Minibinder design against a Rieske 2Fe-2S domain-containing protein

The target is a Rieske 2Fe-2S domain-containing protein from Candidatus Uhrbacteria bacterium.

Target sequence (possibly one domain of the protein): MEERKVFVGKTTEIPAGGMKKFKLGFRSALVVAVGTRFKAYYDFCTHQGGALKIKDGQFECLRHFSTFDLETGARRAGQAPEGSSLTEIPLVCEGEDIFVMWTPPE

Starting minibinder: NDYETRSMFSPESMDAIIDAMDRALFRNGGVITDGNFEGMVDDAVAAHRALLRRNPELAKNPQSRAQVRALVAIIVRDWRESQQ

This is the structural model for those sequences.
């Protein structure tokens, strides 16, 4: 399957330090505002796949409260494996439009 | 409840089931009808069972079609709500 550009939303919808959740097929994903830039990740904690919220400027898993860096996705604390990172989704902005690059399953 | 249904499935089974659902969704042009929903459940059951045959350490027995259907229904409902 060819990689597709999938519209996620407008840059104006996401305040700095905030996020927007969306779906790629049936998988959960999110886009986060880090300073003036945006990053996208699958909404899937590296411990046991829990969903994420933002707390005190970091991602925090809702299940066992592992924390991850917003800019890098890197595990910071908790039961998620040391050295693990959230899976990043390639993102491109065109003006105020936010897209992710996604390859649908075969 | 949704948490209880999801917890019946290992992360590996969740992954296999969601892959099967995504394949079915894209094969059906992104549309879910009552007719193709049951086909999606069948594909999810097949993927779940195939995973456990390849990885018997993950579970002694697969979940029933009814339990897989309950999970698929939750995932489809969440997906539909996200489209609004």

All structures and binding effects described here are computed predictions, and none has been measured.

The first candidate, D22T+F26E, is a better predicted binder than the starting design. Both edits are in helix 2. Binder Thr22 keeps the aspartate's hydrogen bond to the backbone of target Phe26 and its contacts with Gly25 and Pro105, and adds one with Trp102. The binder's own Phe26 lies against target Trp102, Pro104 and Pro105, whereas its replacement, Glu26, retains Pro104 and forms a salt bridge with Arg4. The added charge pair or the threonine's fit could explain the gain, but their shares cannot be separated. This candidate becomes the parent, the design on which further edits are made.

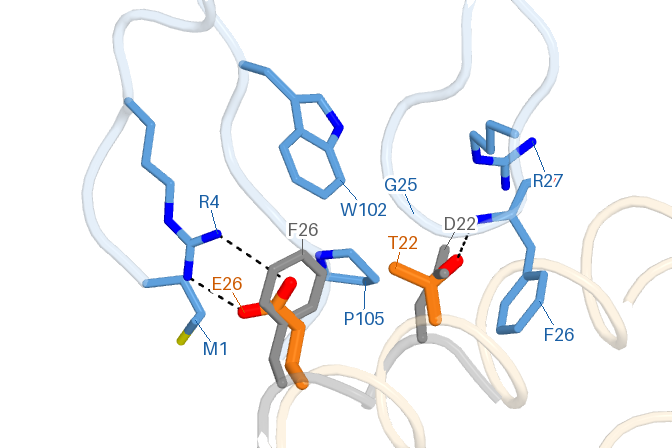
D22T+F26E near target Arg4, Phe26, Trp102 and Pro105, with old side chains in gray, new ones in orange and target residues in blue. Only one of the repeated predictions is pictured each time, with dashes for its possible hydrogen bonds; the discussion ignores those that don't recur across predictions.

R23E, also in helix 2, is expected to hurt badly. In the parent, binder Arg23 rests against target Pro105 and Glu106, but the candidate cannot be placed on the target with any certainty. Putting a negative charge beside Glu106 is a plausible cause. The edit is dropped.

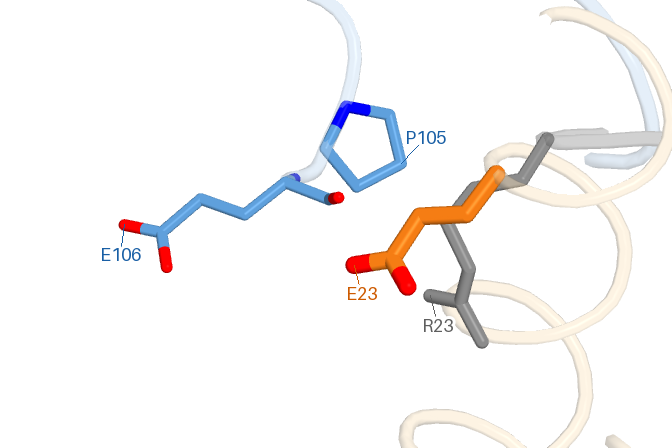
R23E with target Pro105 and Glu106.

W79V, in helix 4, is predicted to destabilize the complex. Binder Trp79 touches target Lys23 and Phe26, and valine still reaches both, although binder Thr22 loses contact with target Gly25. A small branched side chain probably covers much less of this surface than the broad indole ring, even with the same neighbors. The parent keeps tryptophan.

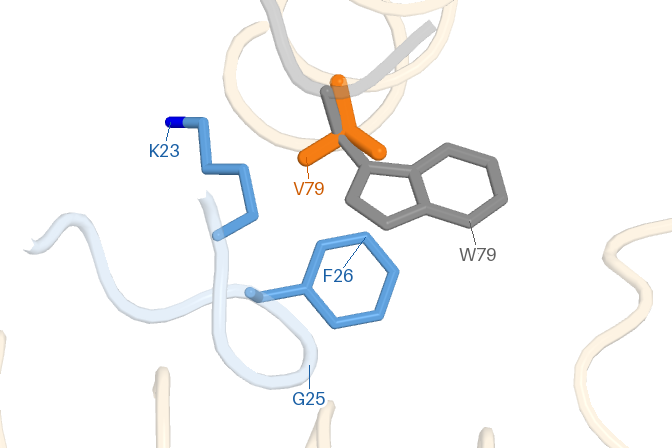
W79V with target Lys23, Gly25 and Phe26.

W79Q gives a poorer predicted binder than the parent. Glutamine also keeps the contacts with target Lys23 and Phe26, and it makes a hydrogen bond to the backbone of Gly25, while binder Ser82 comes away from Lys23. Together with the valine result, this suggests that the large aromatic surface matters more here than an added polar contact. Trp79 stays.

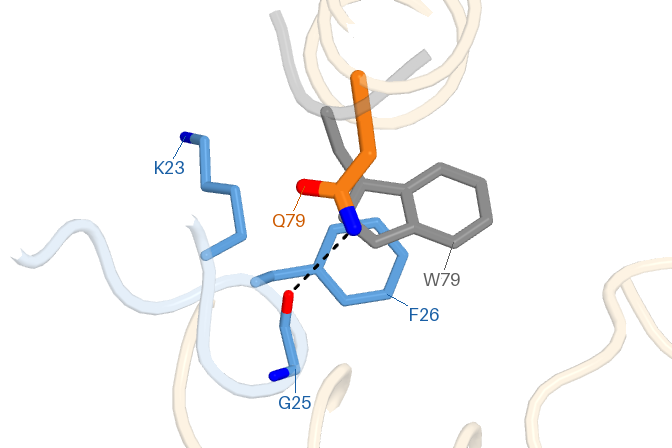
W79Q beside target Lys23, Gly25 and Phe26.

M21S, in helix 2, is predicted to be severely damaging. Binder Met21 is one of several nonpolar side chains around target Phe26, and with serine in its place no reliable binding arrangement emerges. A short polar residue would likely leave a gap beside the ring. The edit is not kept.

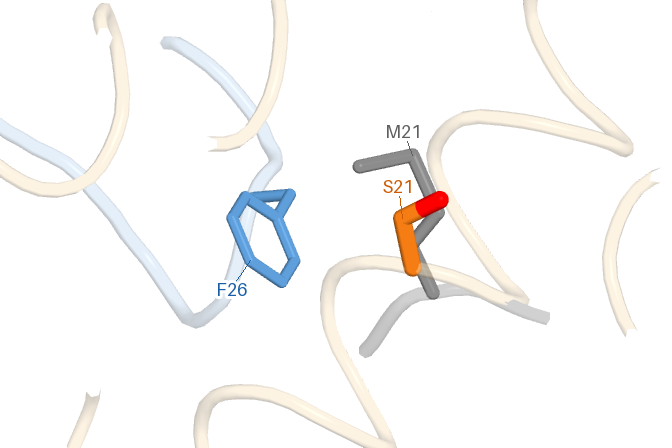
M21S, laid onto the parent's pose, with target Phe26.

L25M, one helical turn along, is expected to hurt. Binder Leu25 lies against target Gly25 and Phe26, and methionine does the same, so the contacts do not explain the loss. The branched, less flexible leucine may simply fit the space better, and it is retained.

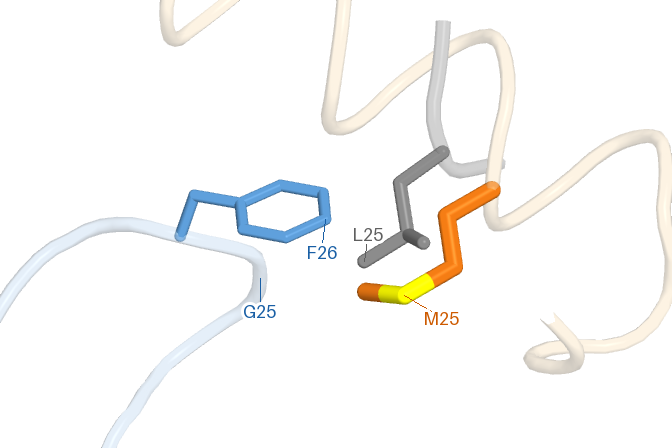
L25M next to target Gly25 and Phe26.

D19K, in helix 2, is predicted to destabilize the complex strongly. Binder Asp19 forms a salt bridge with target Arg27, which lysine gives up, touching Glu106 instead. Two backbone hydrogen bonds also go, those from binder Asp15 to target Arg27 and from binder Thr22 to target Phe26. Reversing the charge beside the arginine appears to unsettle this whole stretch of the helix, and the parent is unchanged.

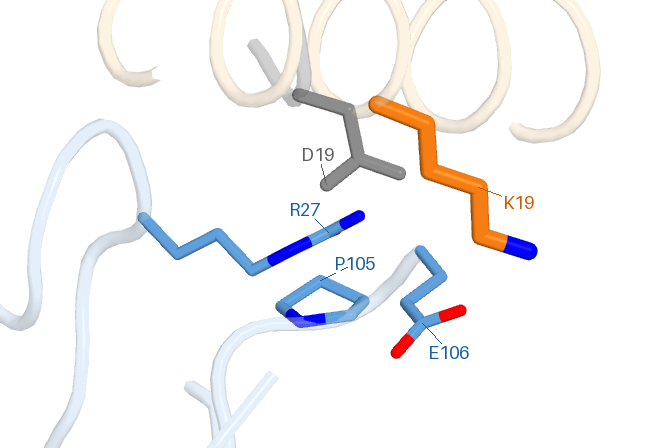
D19K with target Arg27, Pro105 and Glu106.

I18E+E26K, both in helix 2, makes a much poorer predicted binder. Binder Ile18 touches target Phe26 and Arg27, while glutamate forms a salt bridge with Arg27 and abandons the ring. At the other site, binder Lys26 replaces the salt bridge to target Arg4 with two positive charges close together. The backbone hydrogen bond from binder Asp15 to Arg27 is also lost. Either the missing nonpolar contact or the repulsion could outweigh the new charge pair, and neither edit is kept.

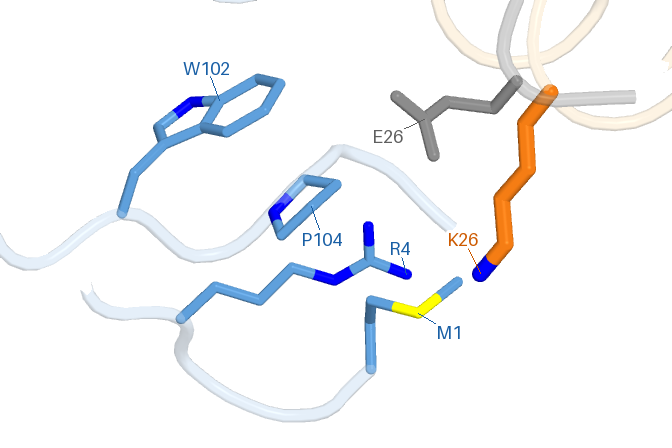
The E26K edit with target Met1, Arg4, Trp102 and Pro104.

E26A+V76P is predicted to be highly damaging. In the parent, binder Glu26 pairs with target Arg4, and binder Val76, in helix 4, contacts target Phe26. The candidate has no dependable modelled position on the target. Alanine cannot form the salt bridge, and proline, lacking a backbone NH, tends to distort a helix, so either could contribute. Both are discarded.

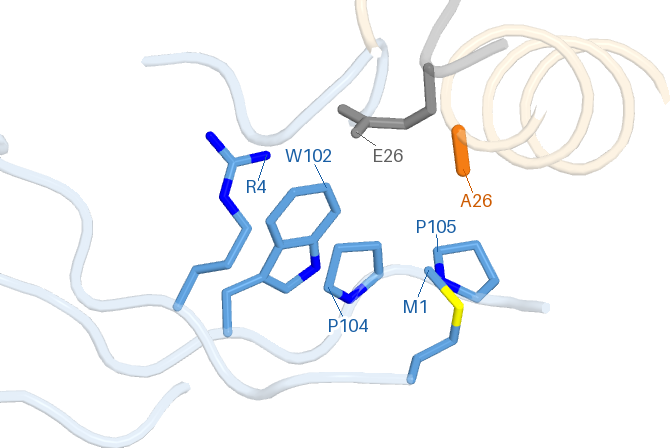
The E26A edit with target Arg4, Trp102, Pro104 and Pro105.

R23Y is expected to hurt. The binder's new tyrosine keeps the arginine's contacts with target Pro105 and Glu106 and also reaches Met1. Since the neutral tyrosine costs less than the acidic glutamate did, a reasonable inference is that positive charge near Glu106 is useful, even though no salt bridge is modelled there. Arg23 remains.

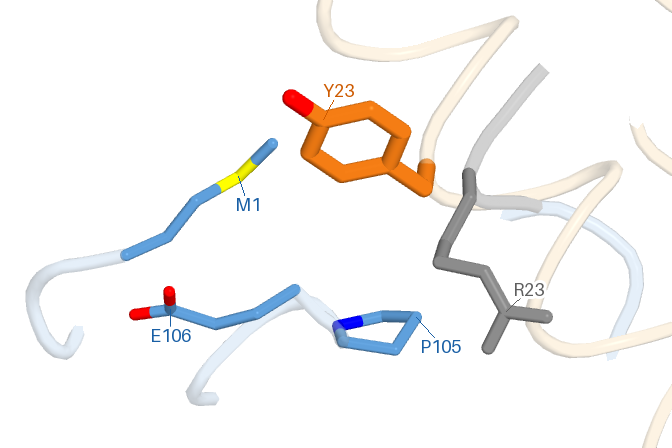
R23Y near target Met1, Pro105 and Glu106.

I18A yields a poorer predicted binder. Alanine still touches target Phe26 and Arg27, as isoleucine does, but binder Asp15 loses its backbone hydrogen bond to Arg27, and binder Leu25 and Trp79 lose contact with target Gly25 and Lys23, respectively. The isoleucine's bulk seems to help seat the surrounding interface, and the parent keeps it.

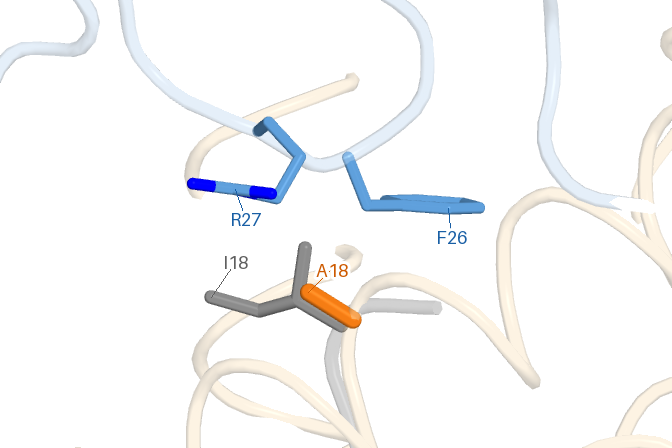
I18A with target Phe26 and Arg27.

I18G is predicted to destabilize the complex severely. With no side chain left to meet target Phe26 and Arg27, the binder's placement becomes uncertain. The decline from isoleucine through alanine to glycine fits a need for nonpolar bulk, and glycine may also weaken helix 2 itself. The edit is dropped.

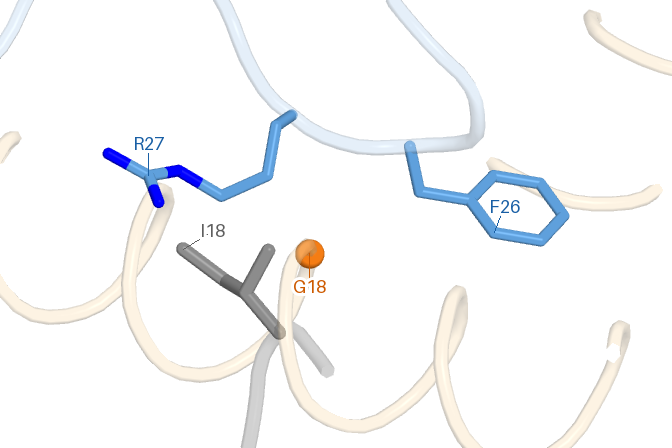
I18G beside target Phe26 and Arg27.

M21I is expected to hurt a great deal. Isoleucine touches target Phe26 just as methionine does, but neighboring binder Thr22 loses its hydrogen bond to the Phe26 backbone and its contacts with target Gly25 and Trp102. With both serine and isoleucine faring badly, the site seems to need methionine's long, unbranched shape as well as its nonpolar character. Met21 stays.

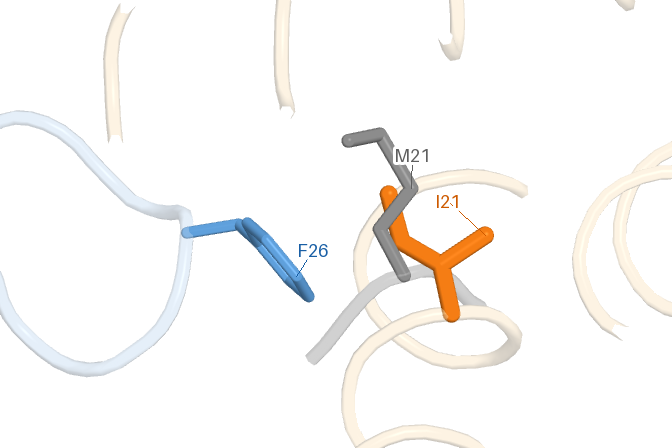
M21I with target Phe26.

E26Y+S82A is predicted to be tolerated, with about the same outcome as the parent. Binder Tyr26 gives up the salt bridge but lies against target Met1, Arg4, Trp102 and Pro104. In helix 4, Ala82 touches target Lys23 as serine does. Broad aromatic contact may make up for the lost charge pair, although the two edits could also be offsetting each other. With no clear gain, the parent stands.

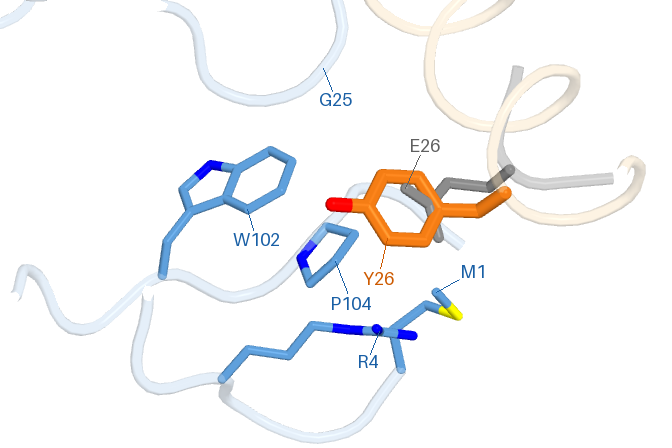
The E26Y edit with target Met1, Arg4, Trp102 and Pro104.

D15S, in helix 2, is predicted to be advantageous. Binder Asp15 makes both a backbone hydrogen bond and a salt bridge with target Arg27. Serine keeps the first and exchanges the second for an ordinary hydrogen bond. Binder Asp19 already supplies a counter-charge to that arginine, so a small neutral partner may fit with less acidic crowding, though the contacts alone do not establish why. This candidate is the new parent.

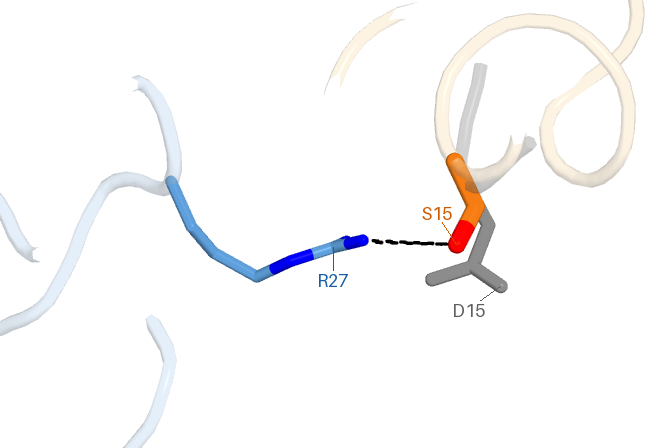
D15S with target Arg27.

D19Y+E26L is a poorer predicted binder than this parent. Binder Tyr19 keeps the aspartate's contact with target Pro105 but cannot form its salt bridge to Arg27. Binder Leu26 touches target Pro104 and Pro105 and has no salt bridge to Arg4. Binder Ser15 also loses both hydrogen bonds to Arg27. The nonpolar contacts apparently do not repay these polar losses, though the cost cannot be assigned to one edit. Neither is carried forward.

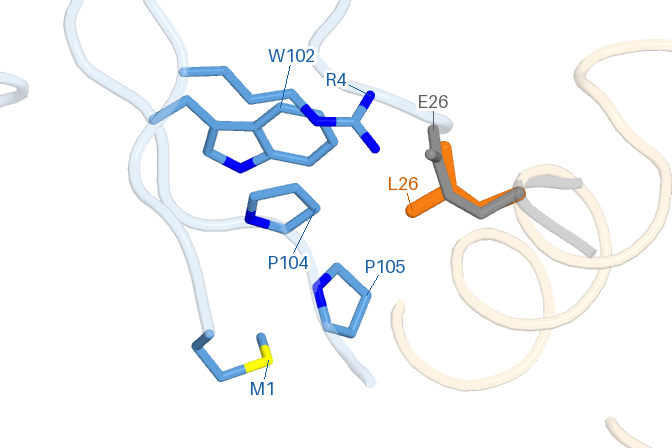
The E26L edit with target Arg4, Trp102, Pro104 and Pro105.

S15Q+T22W is predicted to be very damaging. Binder Gln15 touches target Phe44 and makes neither of the serine's hydrogen bonds to Arg27. Binder Trp22 spreads across target Gly25, Phe26, Trp102, Pro104 and Pro105, but lacks the threonine's hydrogen bond to the Phe26 backbone. In helix 4, Val76 and Trp79 lose contact with target Phe26 and Lys23, respectively. The larger side chains may push the binder out of position, and both edits are discarded.

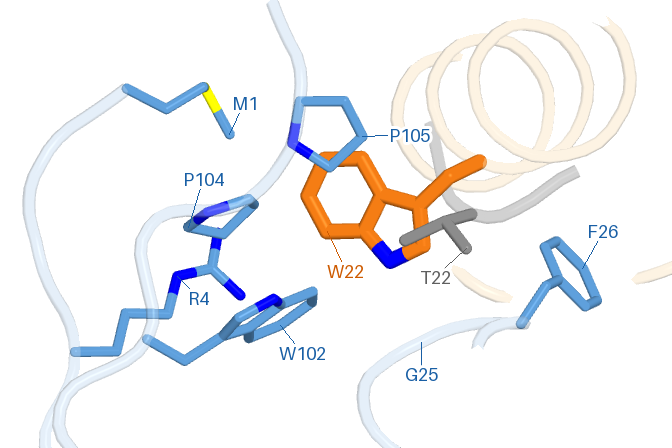
The T22W edit with target Gly25, Phe26, Trp102, Pro104 and Pro105.

M14R, in helix 2, is expected to help. Binder Met14 has no consistent contact with the target, whereas arginine reaches a loop and donates a hydrogen bond to the backbone of target Gln48. It also comes close to the like-charged target Arg63, but the new bond appears to outweigh any repulsion. The candidate becomes the parent.

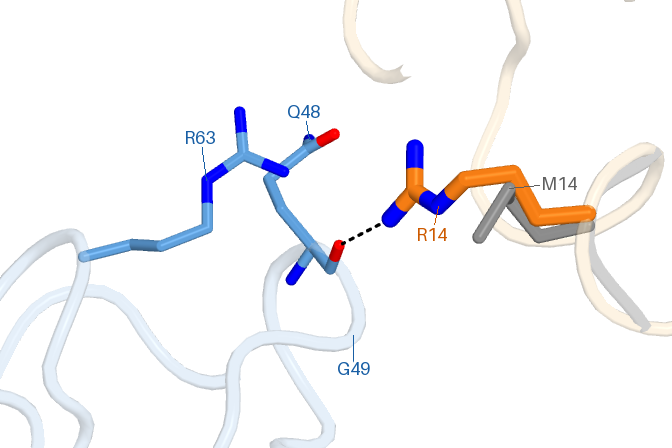
M14R near target Gln48, Gly49 and Arg63.

I18D+M40I is predicted to destabilize the complex greatly. Binder Asp18 still touches target Phe26 but loses the isoleucine's contact with Arg27, and binder Ser15 loses its backbone hydrogen bond to that arginine. In helix 3, Met40 reaches target Phe26, while Ile40 has no lasting contact with the target. Both edits plausibly erode the nonpolar surroundings of the ring, and neither is kept.

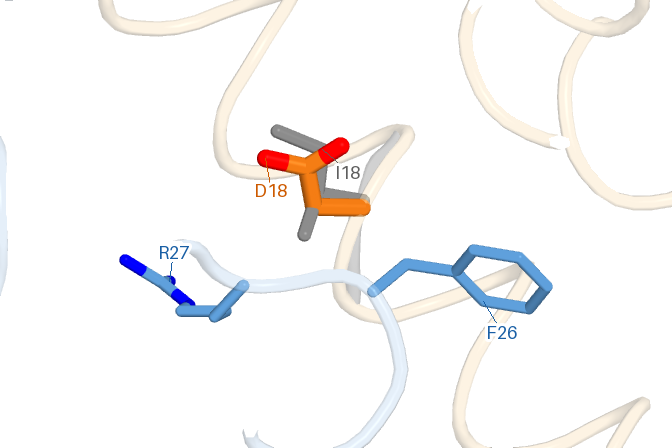
The I18D edit with target Phe26 and Arg27.

The best design is therefore the parent carrying M14R+D15S+D22T+F26E. It is a much better predicted binder than the starting design, and its interface is modelled with confidence.

Final sequence: NDYETRSMFSPESRSAIIDAMTRALERNGGVITDGNFEGMVDDAVAAHRALLRRNPELAKNPQSRAQVRALVAIIVRDWRESQQ

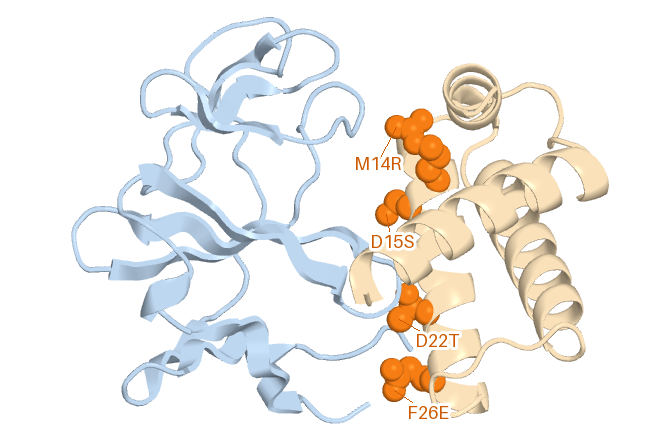
The whole final complex, with the target in pale blue, the binder in pale orange and side chains that differ from the start as orange spheres.

The predictions favor a binder that encloses target Phe26, a loop residue, in closely fitting nonpolar side chains. Binder Ile18, Met21, Leu25 and Trp79 do this together with Ile32, Met40, Ile75 and Val76. Single edits support nonpolar bulk at 18, methionine at 21, leucine at 25 and a large aromatic ring at 79, where the final tryptophan also touches target Lys23 and hydrogen-bonds to the Gly25 backbone.

Around that core, the predictions favor well-placed polar groups. Target Arg27 is best served by a small hydrogen-bonding residue at binder position 15 and an acid at 19. Threonine at 22 bonds to the backbone of target Phe26, arginine at 23 suits the acidic Glu106, and arginine at 14 reaches the Gln48 backbone. Glutamate at 26 pairs with target Arg4, though tyrosine does about as well alongside S82A.

The changes to avoid are shrinking or reshaping the side chains around target Phe26 and reversing the charge at binder position 19 or 23. Acids at 18, lysine at 26, tryptophan at 22 and proline at 76 also look unfavorable, but each is seen only in combination with another edit.